Designing a minibinder against a MerR family regulator

The binder covers a mostly helical surface of a MerR family transcriptional regulator from Moraxella osloensis, where hydrophobic side chains lie among polar and charged ones. The starting design has 78 residues in three helices. Every structure and outcome here is a computed prediction, untested by experiment.

Target sequence: MNINEVAKLTELSPRQIRDYEKLGLLQTIQRTDSGYRVFSDTQLQRLKFIKHARDVGFSLAQIEALLALQDNKERSNAQVKALTRNHIDELSDKIHKMHCLHPADGG

Starting binder: SLMTLLIAVLITKAIKELIKMPEMSDEEIMDKMMDRVDKEIEDFYSDPEMRKEAKKMAREKLEENRDEYLEIIKDAKN

The two are predicted to dock like this:
Amino acid sequence: MNINEVAKLTELSPRQIRDYEKLGLLQTIQRTDSGYRVFSDTQLQRLKFIKHARDVGFSLAQIEALLALQDNKERSNAQVKALTRNHIDELSDKIHKMHCLHPADGG
Amino acid sequence: SLMTLLIAVLITKAIKELIKMPEMSDEEIMDKMMDRVDKEIEDFYSDPEMRKEAKKMAREKLEENRDEYLEIIKDAKN
């Protein structure tokens, strides 16, 4: 699967996919004899995951932490729950600030 | 697994969307969360077996953490 096919399936631009590769969020990507990237099904699923996590507002550091949990099956549920809870707390606080920090308390 | 991570992220996404909606009963919140997560699972997986497994995991996670998710949504609306 080439980068253009992956970009269509993930709704990411080829530039975004290359950036995620440079940041080390993807495992080693194979290349053809001509030098074109070849993406595995595992890497496609990883890119789809990254897309969803970015859309929700996870930082790249948080995404890296979530992907690292993939290697520790026995603890993943508790650690994923904690990271998700922390992220939801951040979103709730951000929404709260938008409503409470509205310009000037007239009252 | 990646499926476990995906389900957590999709639940977080559903929570984010439901915080923006008008006040709802606990049952309506949980129904809408499951519906949104189900739709995202179908978009993520093409394999019917993977879809079935992911939806089962999502239902289990939502039931397991029901009170926590409801609390998060209600606190954020305040």

All mutations are in the binder. Each mutant is made from and compared with the current lead, initially the starting design.

What does Phe44Trp/Lys61Val/Glu68Lys do? Phe44 rests against target Gln45, Lys48 and His52, Lys61 grazes target Asn77, and Glu68 forms a salt bridge with target Arg85.

Result: The modelled interface deteriorates sharply, and no reliable pose emerges. Lys68 may repel the arginine, or the larger tryptophan may not fit.

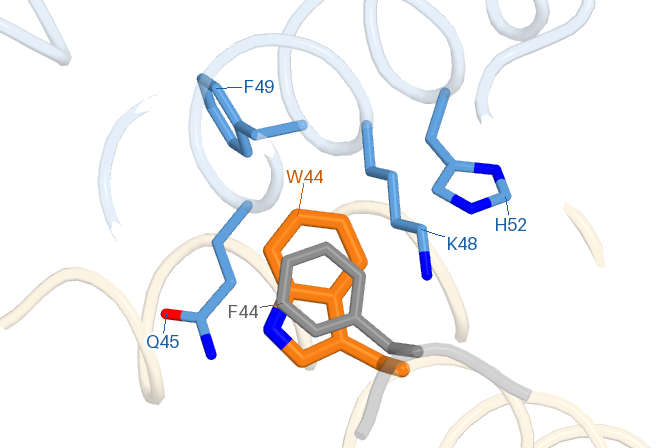
Phe44Trp near Gln45, Lys48, Phe49 and His52, with the old side chain gray, the new one orange and target residues blue. Throughout, dashed lines are the polar contacts of just the one model drawn; the discussion ignores those that don't recur across predictions.

How does Thr4Pro/Lys16Leu/Lys61Glu fare? Thr4 and Lys61 brush target Asn77, while Lys16 lies against target Leu91 and hydrogen-bonds to the backbone of target Val56.

Result: Predicted affinity rises, and this becomes the current lead. Leu16 packs against target Ile88 and Leu91, Glu61 pairs with target Lys81, and Pro4 just reaches target Arg75. Hydrophobic packing and complementary charge may both contribute.

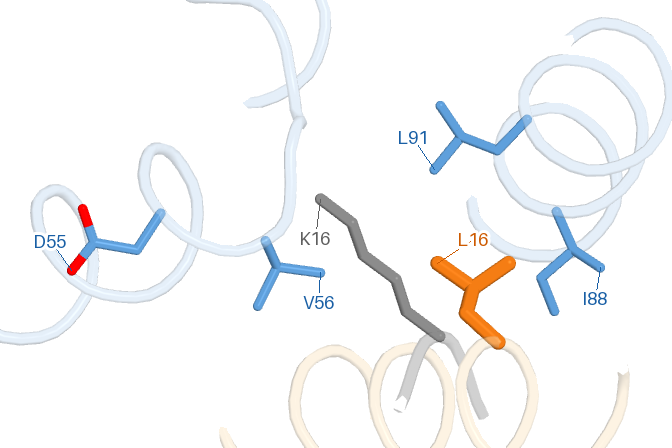
Lys16Leu beside target Val56, Ile88 and Leu91.

What about Ser1Gln/Leu16Val/Phe44Ala? Ser1 grazes target Gln70, Leu16 contacts target Ile88 and Leu91, and Phe44 meets target Lys48, Phe49 and His52.

Result: This is a poorer predicted binder. Gln1 makes a backbone hydrogen bond to target Gln70, but Val16 and Ala44 hardly reach the target, so the shorter side chains probably give up useful packing.

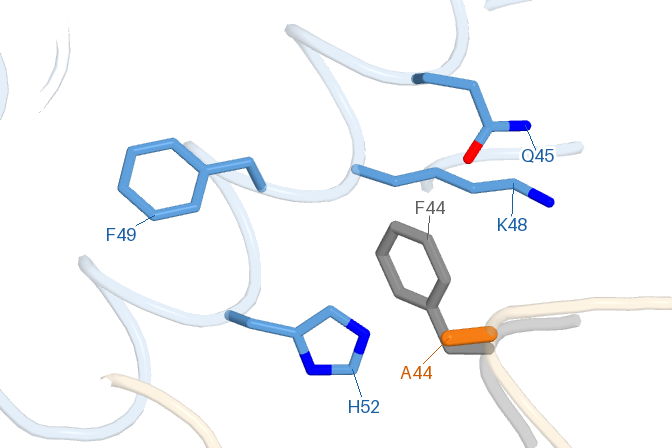
Phe44Ala beside target Gln45, Lys48, Phe49 and His52.

What follows from Leu2Thr/Glu68Arg/Asn78Tyr? Leu2 sits against target Gln45, Arg46 and Phe49, Glu68 now pairs with target Lys81, and Asn78 skims target His96.

Result: Predicted affinity falls steeply, with no trustworthy pose. Threonine offers less hydrophobic surface, and Arg68 would bring positive charge to a basic patch.

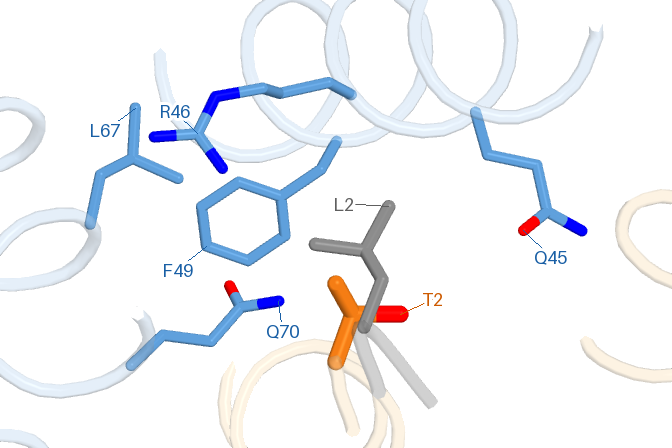
Leu2Thr near target Gln45, Arg46 and Phe49.

How does the binder respond to Leu5Ile/Leu6Ile/Asn65Lys? Both leucines touch target Phe49, and Leu5 also reaches target Leu66, Leu67 and Gln70. Asn65 hydrogen-bonds to target Lys81.

Result: The combination is predicted to be very harmful, and the binder cannot be placed with confidence. Isoleucine branches close to the backbone and may fit poorly here, while Lys65 could repel target Lys81.

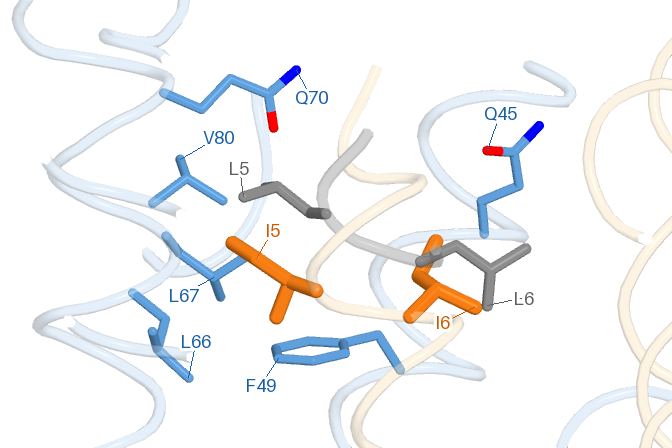
Leu5Ile/Leu6Ile near target Phe49, Leu66, Leu67 and Gln70.

What happens with Lys20Trp/Ala76Tyr/Asn78Tyr? The original residues only graze target Ile95, Ser92 and His96, respectively.

Result: The mutant is expected to be a weaker binder. Trp20 meets target Ile95, Tyr76 target Ser92, and Tyr78 target Ile95 and His99, but binder Leu2 loses target Phe49. Bulk at this end may shift the binder at the other.

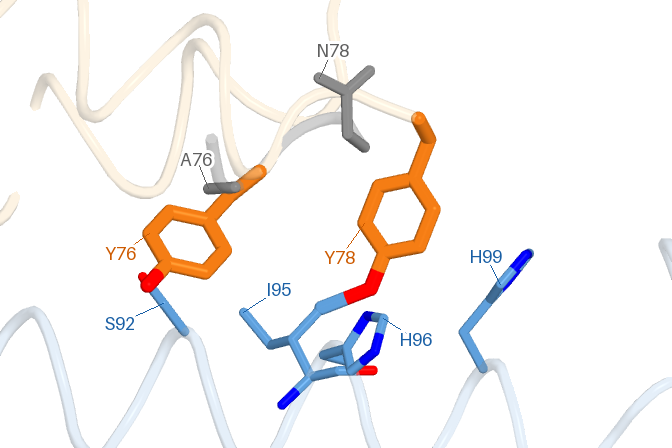
Ala76Tyr/Asn78Tyr near target Ser92, Ile95, His96 and His99, with the old binder laid onto the new pose.

Where does Leu5Met/Leu16His/Ile19Thr lead? Leu5 contacts target Phe49, Leu66, Leu67 and Gln70, Leu16 contacts target Ile88 and Leu91, and Ile19 has no steady partner.

Result: The modelled interface deteriorates. Met5 trades target Leu67 for Val80, Thr19 brushes target Ile95, and binder Phe44 loses its backbone hydrogen bond to target Lys48. His16 keeps only target Leu91, perhaps because a polar ring suits this hydrophobic spot less well.

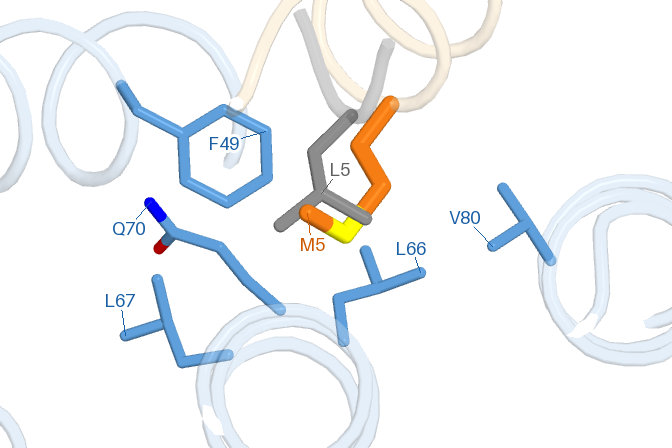
Leu5Met among target Phe49, Leu66, Leu67, Gln70 and Val80.

What is the effect of Val9Ala/Thr12Lys? Val9 nestles against target Phe49 and Ala53, and Thr12 against target Phe58 and Ile88.

Result: This is a far poorer predicted binder, lacking a dependable pose. Alanine probably leaves a gap, and lysine would push a charge among hydrophobic residues.

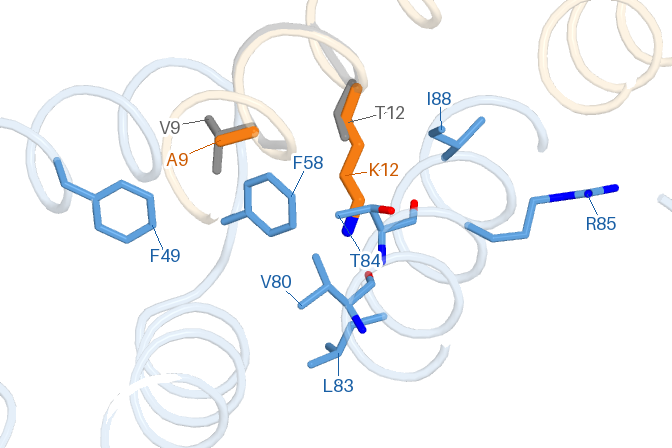
Val9Ala/Thr12Lys laid onto the earlier design's pose, near target Phe49, Phe58, Thr84 and Ile88.

How does Ile72Met/Asn78Tyr compare? Ile72 lies against target Arg85 and Ile88, and Asn78 skims target His96.

Result: Predicted affinity falls. Tyr78 settles on target His96, but Met72 loses target Ile88 and binder Leu2 again loses target Phe49. These losses may outweigh packing at the edge.

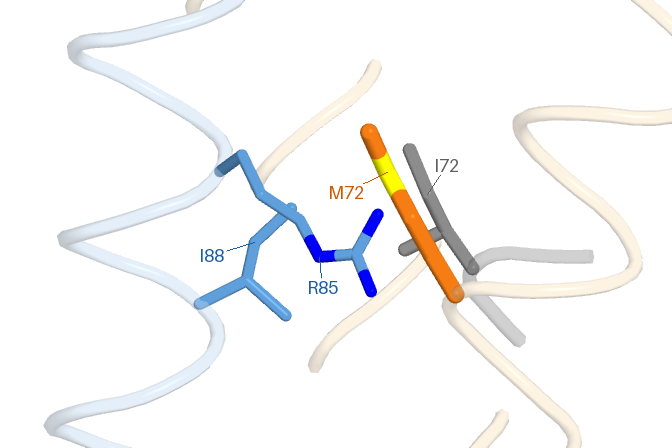
Ile72Met beside target Arg85 and Ile88.

What comes of Leu2Phe/Phe44Leu/Met50Asn? Leu2 contacts target Gln45, Arg46 and Phe49, Phe44 meets target Lys48, Phe49 and His52, and Met50 grazes target Gln45.

Result: Much weaker binding is expected, and no convincing pose is found. Leu2 and Phe44 both adjoin target Phe49, so shape may matter there as well as hydrophobicity.

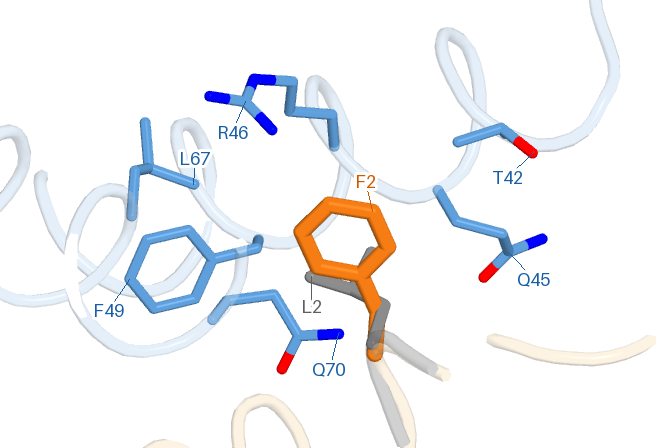
Leu2Phe near target Gln45, Arg46 and Phe49.

What does Thr12Ile/Asp75Asn change? Thr12 touches target Phe58 and Ile88, and Asp75 forms a salt bridge with target Arg85.

Result: The modelled interface improves, making this the current lead. Ile12 contacts target Val56, Phe58, Thr84, His87 and Ile88, while Asn75 has no steady partner. Filling this largely hydrophobic pocket plausibly outweighs the lost salt bridge.

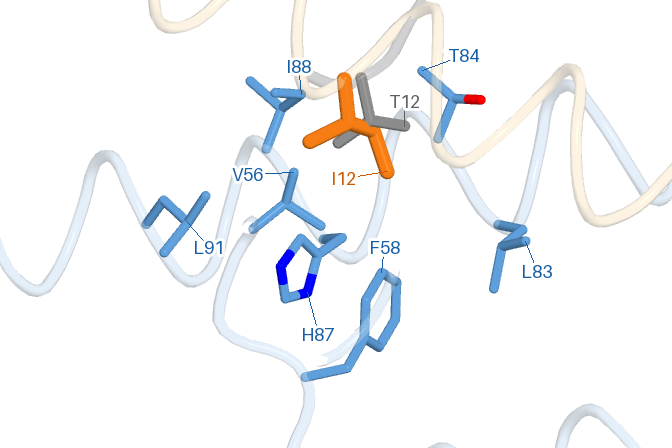
Thr12Ile among target Val56, Phe58, Thr84, His87 and Ile88.

How does Leu2Ser/Leu6Val/Phe44Met perform? Leu2 contacts target Gln45, Arg46, Phe49 and Gln70, Leu6 brushes target Phe49 and His52, and Phe44 rests on target Gln45, Lys48 and His52.

Result: Predicted affinity drops sharply. Ser2 keeps only target Gln70, Val6 packs against target Phe49, and Met44 exchanges target His52 for Phe49. New polar contacts from binder Lys13 to target His52 and Asp55 apparently cannot make up for the lost packing.

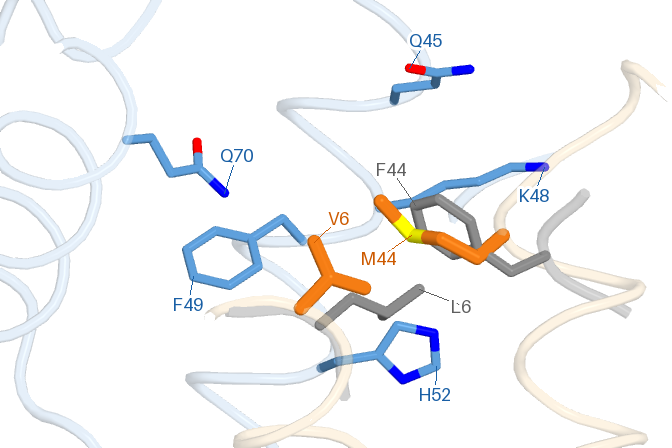
Leu6Val/Phe44Met near target Gln45, Lys48, Phe49 and His52.

What about Ile15Phe/Leu16Arg/Lys77Leu? Ile15 touches target Ile88, Leu16 meets target Val56 and Leu91, and Lys77 makes no lasting contact.

Result: The mutant is a much poorer predicted binder. Phe15 and Arg16 keep those partners, Arg16 adds a hydrogen bond to the backbone of target Asp55, and Leu77 stays clear of the target. The contacts do not explain the decline, though placing a charge against hydrophobic residues may be costly.

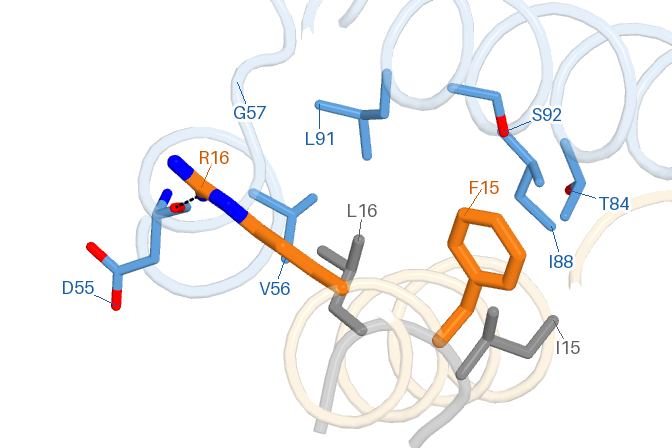
Ile15Phe/Leu16Arg near target Asp55, Val56, Ile88 and Leu91.

What does Leu5Ala/Ile15Phe/Asn65Asp bring? Leu5 contacts target Phe49 and Leu66, Ile15 touches target Ile88, and Asn65 hydrogen-bonds to target Lys81.

Result: Predicted affinity rises greatly, and this becomes the current lead. Ala5 meets target Phe49 and Gln70, Phe15 spans target Ile88, Ser92 and Ile95, and Asp65 forms salt bridges with target Lys81 and Arg85. Binder Glu61 and Tyr69 also engage that arginine. The small alanine may let the helix settle, and the added negative charge likely suits the basic patch. Phe15 also appears in the previous mutant, so its value may depend on the accompanying mutations.

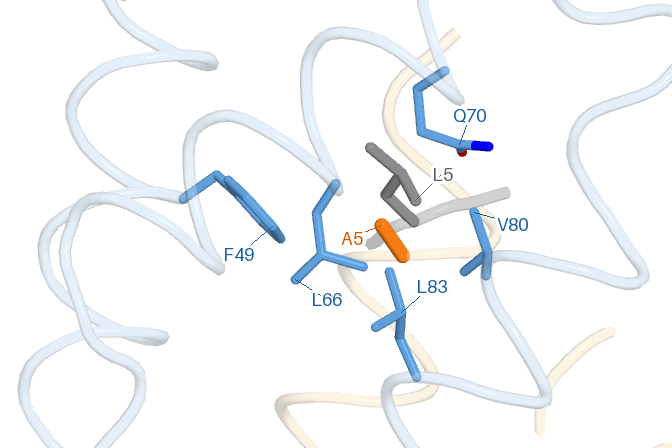
Leu5Ala near target Phe49, Leu66 and Gln70.

What happens with Leu2Tyr/Pro4Asp/Ile12Ser? Leu2 rests on target Arg46 and Phe49, Pro4 on target Gln70, and Ile12 in the pocket by target Phe58 and Ile88.

Result: The modelled interface deteriorates severely, leaving no credible pose. Serine would leave the pocket largely empty, although the other mutations may share the blame.

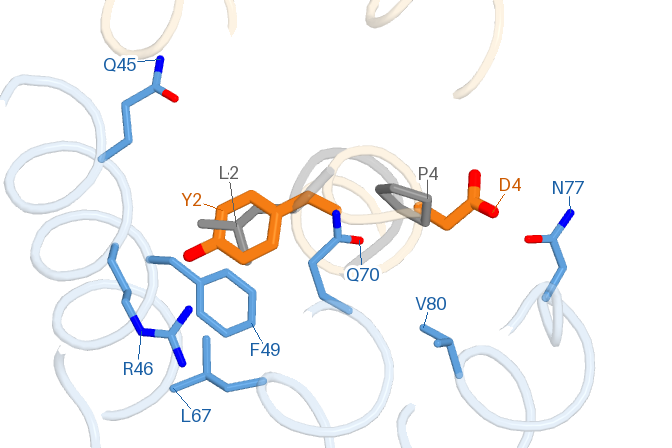
Leu2Tyr/Pro4Asp near target Arg46, Phe49 and Gln70.

How does Leu2Phe/Ala5Ile/Asp65Asn fare? Leu2 contacts target Arg46 and Phe49, Ala5 meets target Phe49 and Gln70, and Asp65 bridges target Lys81 and Arg85.

Result: This is expected to be a far weaker binder. Phe2 loses target Phe49, Ile5 adds target Leu66 and Val80, and Asn65 forfeits both salt bridges. Binder Phe15 also slips from target Ser92 and Ile95, suggesting that the larger side chains displace the first helix.

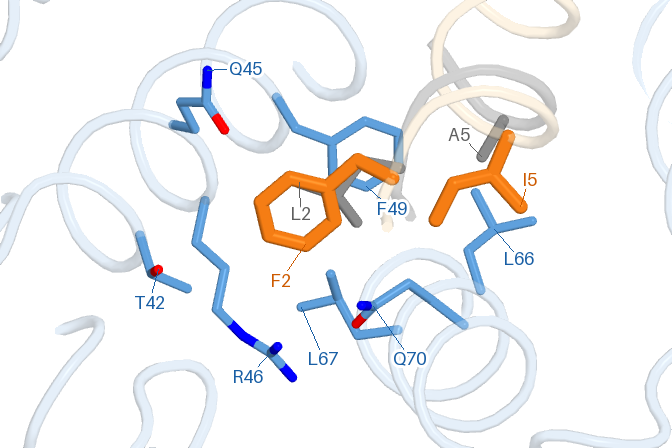
Leu2Phe/Ala5Ile near target Arg46, Phe49, Leu66 and Gln70.

The best design overall carries Thr4Pro/Leu5Ala/Thr12Ile/Ile15Phe/Lys16Leu/Lys61Glu/Asn65Asp/Asp75Asn. It is a far better predicted binder than the start, with a confidently modelled interface.

Final binder: SLMPALIAVLIIKAFLELIKMPEMSDEEIMDKMMDRVDKEIEDFYSDPEMRKEAKKMAREELEEDRDEYLEIIKNAKN

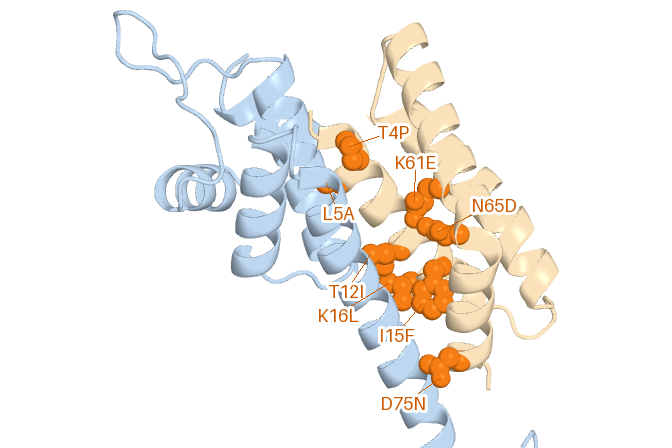
The final complex, with the target pale blue, the binder pale orange and side chains that differ from the start as orange spheres.

What does this target want from a binder? No mutation is tested alone, so individual preferences are inferred. The predictions favor a closely fitted hydrophobic face on the first helix: Leu2, a small Ala5, Leu6 and Val9 around target Phe49, Ile12 in the pocket by target Phe58, and Phe15 and Leu16 along target Ile88, Leu91 and Ile95. They also favor keeping binder Phe44 against target Lys48 and His52, and binder Ile72 against target Ile88. On the third helix, acidic residues at 61, 65 and 68 complement target Lys81 and Arg85.

The predictions argue against positive charge at binder positions 65 and 68, polar or charged residues at 12 and 16, replacing Leu2 or Phe44, and adding tyrosine at the binder's C-terminal end.